# Mutating an antibody against ThiS

The starting design was an antibody Fv that sat with loops from both chains against ThiS, a thiamine biosynthesis protein from Pseudomonadota. Every structure and binding outcome here was computed, not measured.

Target sequence: MSEFTLNNEPRPWRPDLSVATLLAEQGRAADAVATALNGAFLPRARRETTLIQPGDALTLIQPITGG

Starting design, numbered sequentially along each chain: VH: QVQLQESGPGLVKPSETLSLTCTVSGGSISSSGIYWGWIRQPPGKGLEWIGSINYNELAYYNPSLKSRVTISVDTSKNQFSLKMNSMTAADTAVYYCARRADLSELGGRLYPVGIFDYWGQGTLVTVSS VL: QSALTQPPSVSGAPGQRVAISCTGSSALIGPFAPVHWYQQLPRTAPKLLIYGNNKRPSGVPDRFSGSQSGTSASLVITGLQPEDEADYFCQSTDDDTGVSVFGTGTKVTVL

Modelled complex:
Amino acid sequence: MSEFTLNNEPRPWRPDLSVATLLAEQGRAADAVATALNGAFLPRARRETTLIQPGDALTLIQPITGG
Amino acid sequence: QVQLQESGPGLVKPSETLSLTCTVSGGSISSSGIYWGWIRQPPGKGLEWIGSINYNELAYYNPSLKSRVTISVDTSKNQFSLKMNSMTAADTAVYYCARRADLSELGGRLYPVGIFDYWGQGTLVTVSS
Amino acid sequence: QSALTQPPSVSGAPGQRVAISCTGSSALIGPFAPVHWYQQLPRTAPKLLIYGNNKRPSGVPDRFSGSQSGTSASLVITGLQPEDEADYFCQSTDDDTGVSVFGTGTKVTVL
């Protein structure tokens, strides 16, 4: 059983799932969150070409306002 | 404690290729959430980021330099490197390697930081004609 | 196009307050692009001074503080001391492209 995590919660993995596609399925506008993949910041321009792999940890990061 | 050390020639002829290596000690180059970067500083001037790479070879480059720069990583030697083609006098600078940490856990939350927290001592590269 | 602009120099007497601005685009200074600050003493490598807009690493005195509002960030030094005479750089990473940018740099002179 292949899985990845989204904000530490398990999700079923499937082939050819890009980060951009996952955000669209979550109903999120591209500029509403930042993303990190396996602890590394993933810029918006790289999301469409970045395919999620089994065991990946994807983190959706909310805006940091005011500190 | 992580330490970085630049090595390579201090003198390069015009039009030739600069090749520098950064050796990482006190930590693994194969660290999650870490990019390994090159930054340069012409004498008396400011800092210019050249590019960064992670251990999976995902690289980002300064668009003004991208056409002549390659950064690579050798995880077996705990090293990363810079090649810069077509050197000119304008490329004379101190070249630094540095570690970029992308995420930090602050107040129990992850957020993107992208900080250069460890730097090498720098190596002067002169392009002489 | 991508630039972080700082004043070229600021000065103050010992004990005074100085402030250094850093301005850029919304992709370089904003909710997903925190600003970091580096101190570069003469003939040394830069050293991280402030990260995440306003956080101090261990060992950095609390007279150094940072803030961010809109597309501008600021580094403030209170109680200015002779050893604070250095170059200061802001830095961020473009949240769309992943390109890192250093500011133009500010020389702090202690009078």

Heavy-chain Asp102 and Pro112 met target Phe41, while heavy-chain Tyr60 lay against target Pro43 and Arg46. Light-chain Phe32 covered a largely nonpolar patch, and light-chain Asp95 and Asp96 formed salt bridges with target Arg44. Each new design was built from, and compared with, the best design so far; only improvements were carried forward.

## Heavy-chain p.Leu58Tyr

Leu58, in CDR-H2, grazed target Arg46. With tyrosine there, the design was expected to be a weaker binder. Tyr58 found no lasting contact, so its ring may have added bulk that this edge could not use.

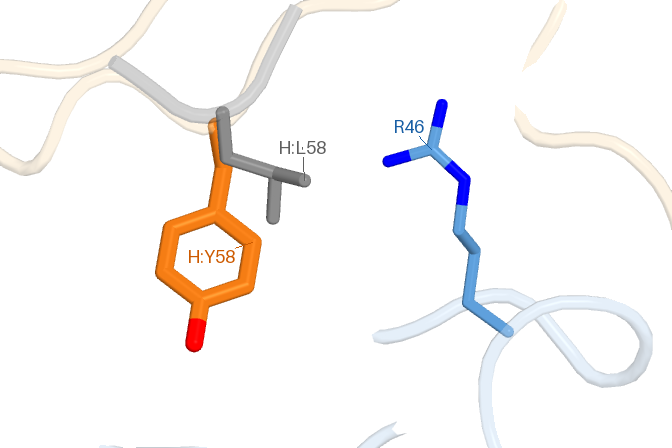
Heavy-chain p.Leu58Tyr beside target Arg46, with the old side chain gray, the new one orange and the target blue. Here and below, any dashes link polar atoms that lie close in one sampled model; the text goes by what most predictions agree on, which may be fewer bonds.

## Light-chain p.Phe32Met and p.Gly98Leu

Phe32, in CDR-L1, covered target Ala32, Val33, Ala34, Gln62 and Pro63; Gly98, in CDR-L3, brushed target Pro43. The predicted effect was strongly negative. The complex could not be modelled reliably, leaving the new contacts unknown. Losing a flat ring, crowding the glycine's space, or both could have been responsible.

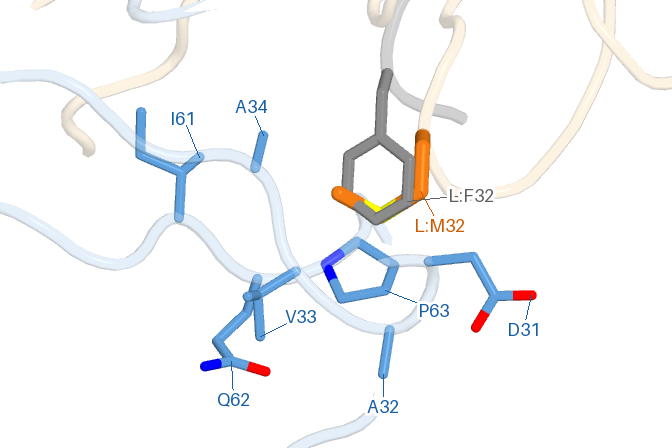
Light-chain p.Phe32Met among target Asp31 to Ala34 and Ile61 to Pro63.

## Heavy-chain p.Ser104Glu

Ser104, in CDR-H3, had no stable contact with ThiS. Predicted binding was essentially unchanged. Glutamate made none either, which probably explained why its charge mattered little.

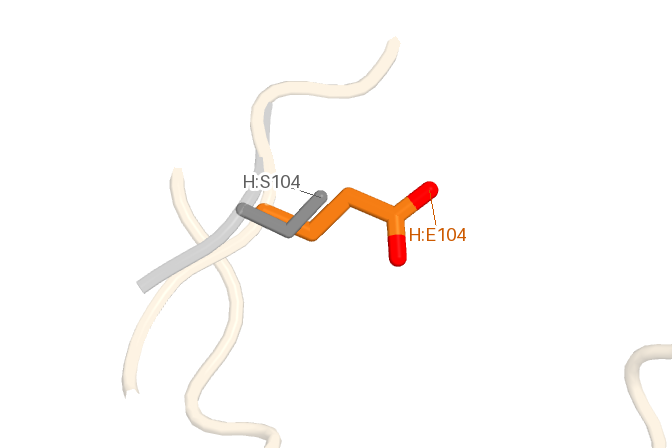
Heavy-chain p.Ser104Glu, with no target residue near enough to draw.

## Heavy-chain p.Arg109Lys and p.Pro112Arg

Further along CDR-H3, Arg109 skimmed target Gln62, and Pro112 rested on target Phe41 and Ile61. Together, the mutations were predicted to impair binding. Heavy-chain Lys109 and Tyr111 now leaned on Gln62, while Arg112 kept Phe41 but lost Ile61. A rigid, nonpolar proline may have suited that surface better, although neither mutation was tested alone.

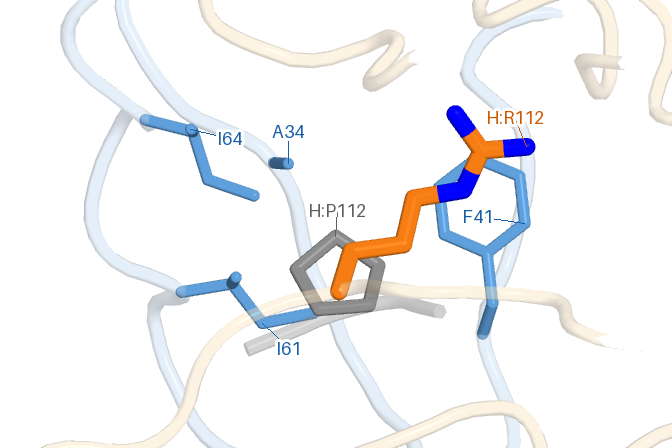
Heavy-chain p.Pro112Arg with target Ala34, Phe41, Ile61 and Ile64.

## Heavy-chain p.Tyr60His

Tyr60, in CDR-H2, spanned target Pro43 and Arg46. What did a smaller ring do? Its predicted effect was negative. His60 retained only Pro43, and heavy-chain Pro112 left target Phe41, whose backbone gained a hydrogen bond from heavy-chain Tyr35. Histidine probably offered less surface for the arginine to lie against.

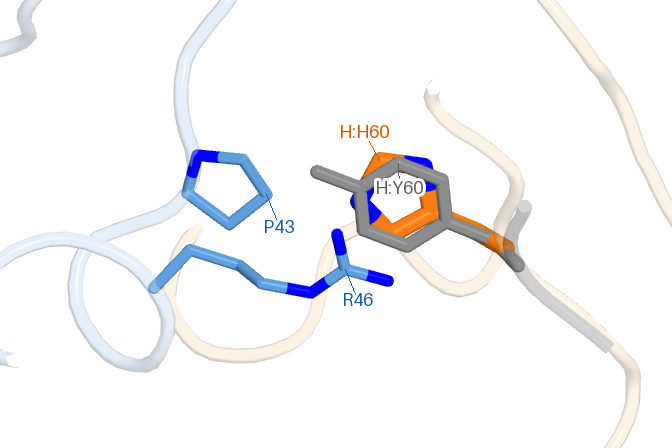
Heavy-chain p.Tyr60His beside target Pro43 and Arg46.

## Heavy-chain p.Leu58Val

Leu58, with its glancing touch on target Arg46, now became valine. This mutation was predicted to improve binding, giving a new best design so far. Val58 touched Arg46 just as lightly, so the contacts did not explain the gain. Perhaps a compact, beta-branched residue steadied the local backbone.

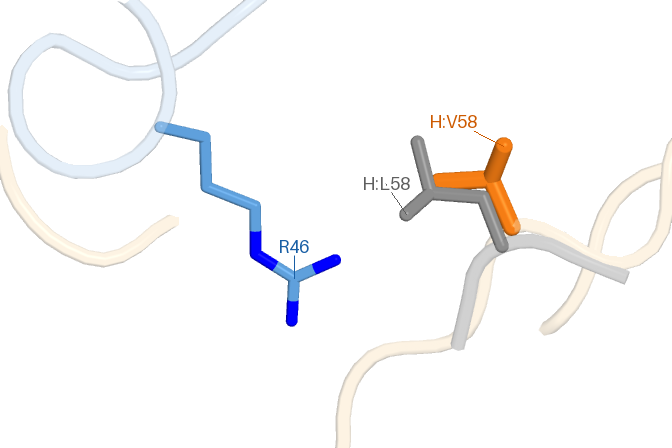
Heavy-chain p.Leu58Val near target Arg46.

## Heavy-chain p.Arg100Tyr and p.Ser104Glu

Neither CDR-H3 residue consistently touched ThiS. The design was expected to be a stronger binder, and both mutations were carried forward with Val58. The new side chains also lacked stable contacts, but heavy-chain Leu103 shifted from target Ala36 and Gly39 to Ala40 and Phe41, suggesting a reshaped loop. Glu104's earlier neutrality pointed toward Tyr100, though the pair may have acted together.

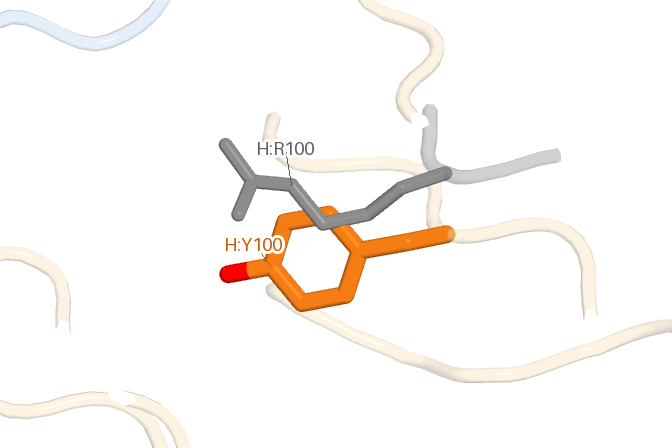
Heavy-chain p.Arg100Tyr, with no target residue within drawing range.

## Heavy-chain p.Asn56Ser

Asn56, in CDR-H2, had no regular partner on the target. The predicted effect was neutral. Serine found none either, so this exchange of small polar residues apparently left the interface alone.

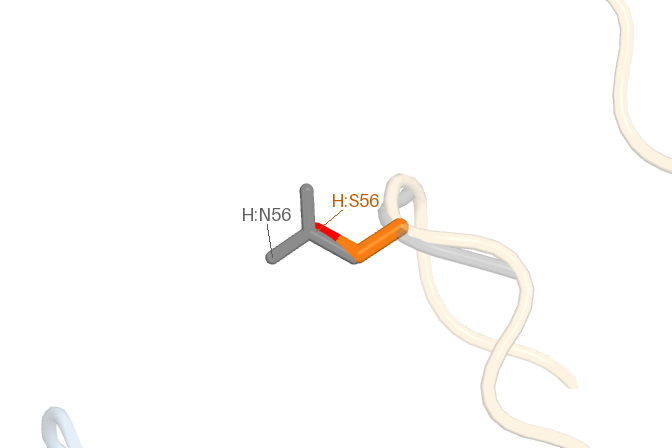
Heavy-chain p.Asn56Ser, with no target residue close enough to show.

## Heavy-chain p.Tyr60Trp

Tyr60, still against target Pro43 and Arg46, received a larger ring. This design was expected to be a much weaker binder. Like histidine, tryptophan held Pro43 and lost Arg46, suggesting that the site depended on tyrosine's particular shape or hydroxyl.

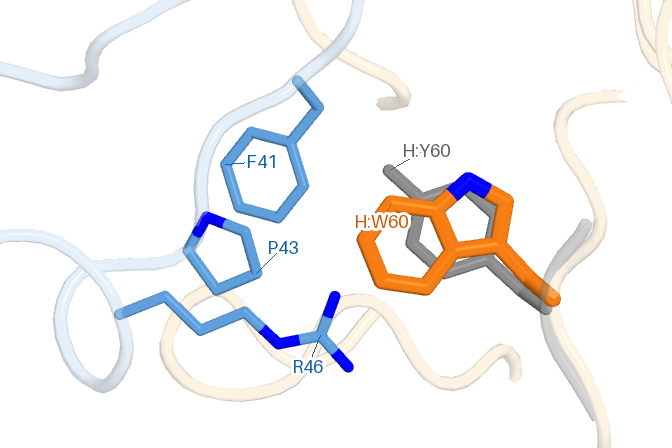
Heavy-chain p.Tyr60Trp with target Phe41, Pro43 and Arg46, the old binder overlaid on the new pose.

## Heavy-chain p.Tyr111Gln and light-chain p.Thr97Asp

Tyr111, in CDR-H3, by now rested on target Gln62; Thr97, in CDR-L3, brushed target Pro43 and Ala45. Predicted binding stayed about level. Gln111 met target Ile64 instead, and Asp97 kept the same faint contacts. Ile64 lost its packing with heavy-chain Pro112 and its backbone hydrogen bond with light-chain Pro31, so gains and losses may have cancelled.

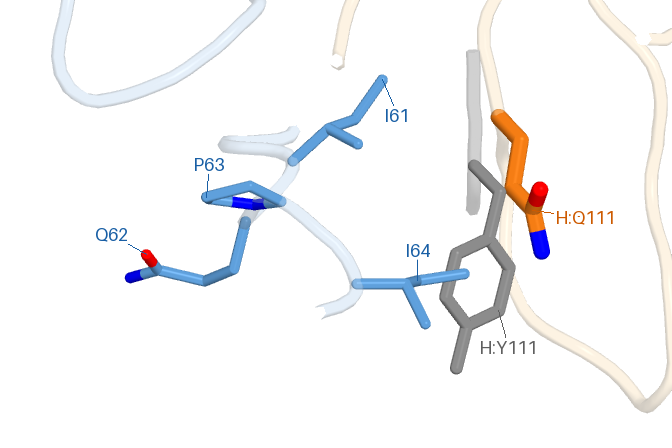
Heavy-chain p.Tyr111Gln alongside target Ile61 to Ile64.

## Heavy-chain p.Leu110Glu

Leu110, in CDR-H3, lay against target Thr59 and shared a backbone hydrogen bond with target Gln62. Glutamate was predicted to impair binding. Both interactions disappeared, leaving faint touches on target Ile61 and Ile64. The cost of burying a charge probably displaced this stretch of loop.

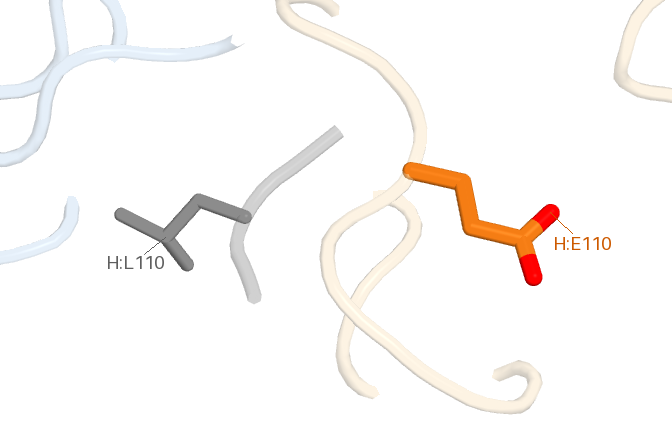
Heavy-chain p.Leu110Glu, the old binder overlaid on the new pose, with no target residue near enough to draw.

## Heavy-chain p.Tyr111Phe and light-chain p.Thr97Met

Again, Tyr111 began against target Gln62, and Thr97 just reached target Pro43 and Ala45. The predicted effect was sharply negative. Phe111 moved to target Ile64, and Met97 pressed against Ala45. Gln111 had made the same move in a neutral design, so the contacts neither explained the drop nor singled out a mutation.

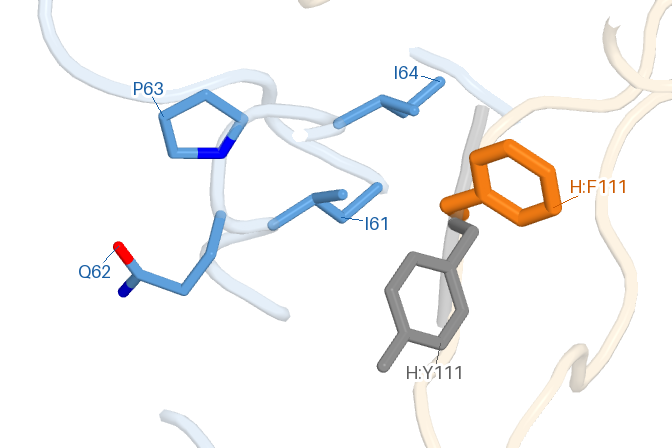
Heavy-chain p.Tyr111Phe alongside target Ile61 to Ile64.

## Light-chain p.Gly98Arg

Gly98 scarcely reached target Pro43. With arginine, the design was expected to be a weaker binder. Arg98 lay against target Phe41 and Pro43, and light-chain Phe32 traded target Ala32 for Ile61. However, light-chain Asp95 lost its backbone hydrogen bond with target Arg44, suggesting that the added bulk distorted CDR-L3.

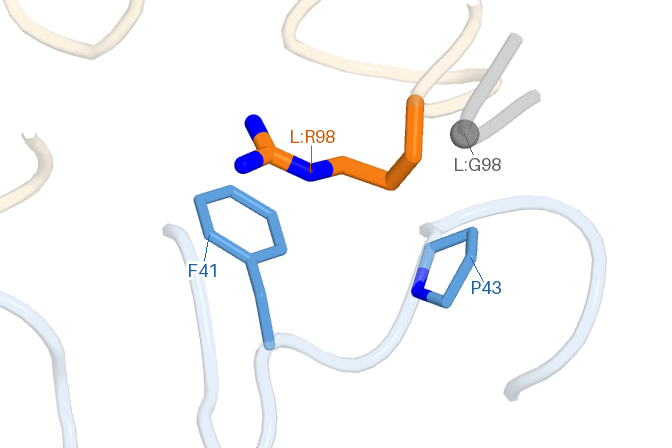
Light-chain p.Gly98Arg beside target Phe41 and Pro43.

## Heavy-chain p.Ser32Lys

Ser32, in CDR-H1, hydrogen-bonded to the backbone of target Asn38. The mutation made no appreciable predicted difference. Lysine merely grazed target Asn38 and Gly39, so that bond probably contributed little.

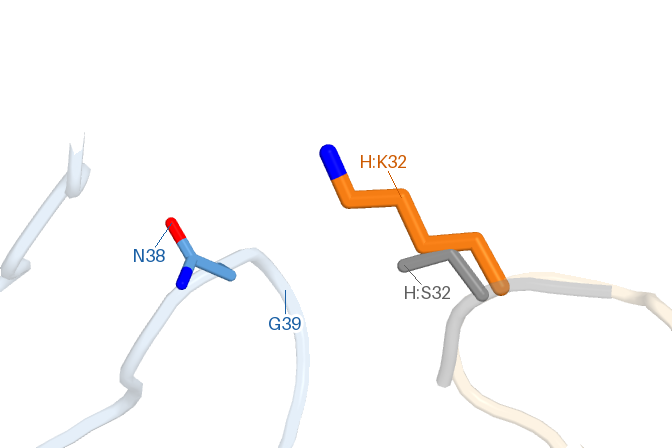
Heavy-chain p.Ser32Lys near target Asn38 and Gly39.

## Heavy-chain p.Leu110Ile and light-chain p.Asp95Val

Leu110 engaged target Thr59 and Gln62, while Asp95 held target Arg44 through a salt bridge and a backbone hydrogen bond. The pair was predicted to impair binding severely.

Ile110 exchanged its partners for target Ile61. Val95 kept the backbone bond and touched target Phe41 and Arg44, but the salt bridge was gone. Heavy-chain Asp102 and Pro112 and light-chain Asp96 also lost packing against target Phe41, Ile64 and Arg44, respectively. The missing charge, the altered branching or both may have unsettled the interface.

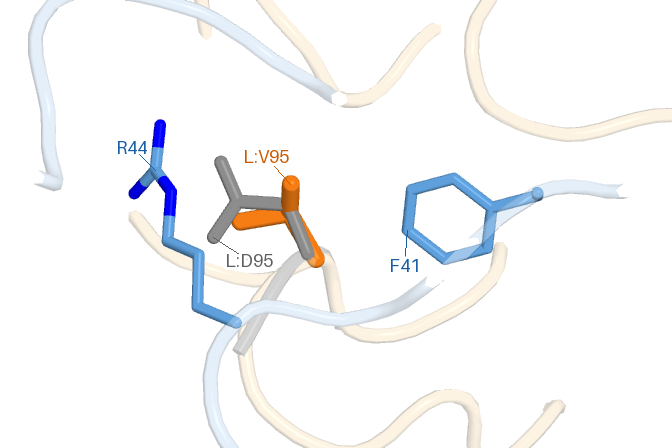
Light-chain p.Asp95Val with target Phe41 and Arg44.

## Heavy-chain p.Tyr35Phe

Tyr35, in CDR-H1, skimmed target Ala40 and Phe41. Removing its hydroxyl had a neutral predicted effect. Phe35 settled against Ala40, suggesting that the ring alone sufficed.

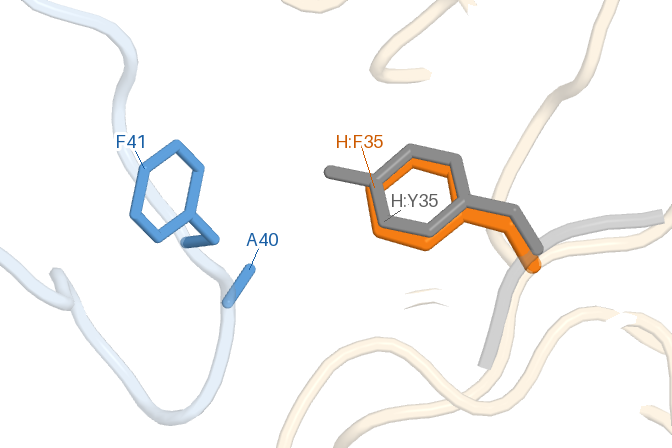
Heavy-chain p.Tyr35Phe beside target Ala40 and Phe41.

## Light-chain p.Asn53Trp

Asn53, in CDR-L2, lightly touched target Ile64 and Thr65. The design was expected to bind about equally well. Yet Trp53 covered target Ile64 to Gly66 and hydrogen-bonded to Ile64's backbone. Light-chain Gln68 gained hydrogen bonds to Gly66, and light-chain Phe32 swapped target Ala32 for Ile61. Ordering the target's presumably flexible tail may have cost what these contacts gained.

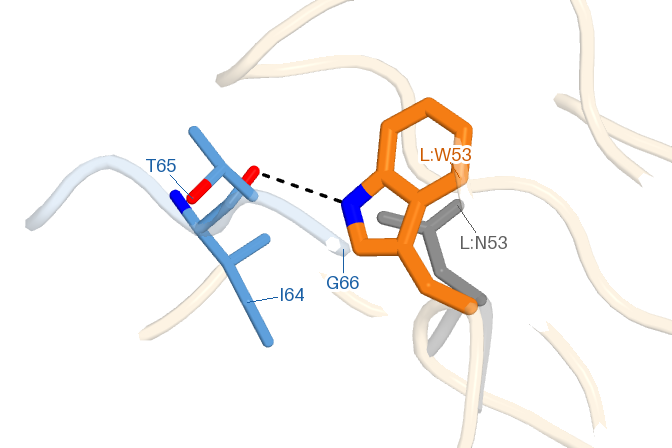
Light-chain p.Asn53Trp with target Ile64, Thr65 and Gly66.

## Heavy-chain p.Leu103Asn

Leu103, in CDR-H3, nestled against target Ala40, Phe41 and Ile61. Asparagine was predicted to impair binding. It kept no stable contact, probably because a polar amide, though similar in size, was a poor match for that greasy patch.

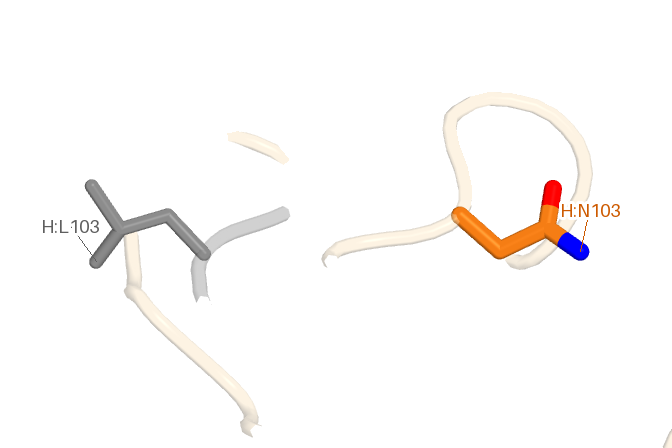
Heavy-chain p.Leu103Asn, the old binder overlaid on the new pose, with no target residue close enough to show.

## Heavy-chain p.Leu58Val, p.Arg100Tyr and p.Ser104Glu together

The best design overall carried these mutations. Its interface was confidently modelled, and it was expected to be a stronger binder than the start.

Final design: VH: QVQLQESGPGLVKPSETLSLTCTVSGGSISSSGIYWGWIRQPPGKGLEWIGSINYNEVAYYNPSLKSRVTISVDTSKNQFSLKMNSMTAADTAVYYCARYADLEELGGRLYPVGIFDYWGQGTLVTVSS VL: QSALTQPPSVSGAPGQRVAISCTGSSALIGPFAPVHWYQQLPRTAPKLLIYGNNKRPSGVPDRFSGSQSGTSASLVITGLQPEDEADYFCQSTDDDTGVSVFGTGTKVTVL

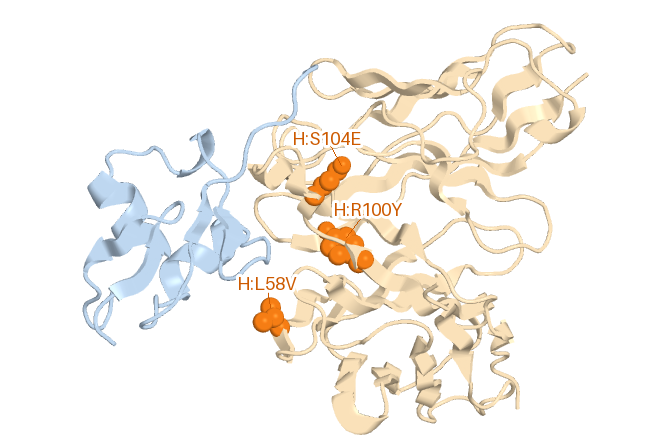
The final complex, with the target pale blue, the binder pale orange and side chains differing from the start as orange spheres.

So what did ThiS want? In the heavy chain, the predictions favored tyrosine at 60 against target Pro43 and Arg46, nonpolar leucine at 103 against target Ala40, Phe41 and Ile61, and leucine at 110 beside target Thr59 and Gln62. In the light chain, they favored tiny Gly98. Paired mutations supported, less directly, aromatic light-chain Phe32, acidic light-chain Asp95 facing target Arg44, and rigid heavy-chain Pro112.

The predicted gains came from residues with little or no target contact: compact heavy-chain Val58, and heavy-chain Tyr100 with Glu104. The predictions argued against polar replacements for the contacting leucines, other rings at heavy-chain 60, bulk at heavy-chain 58 or light-chain 98, and assuming that extra contacts meant stronger binding.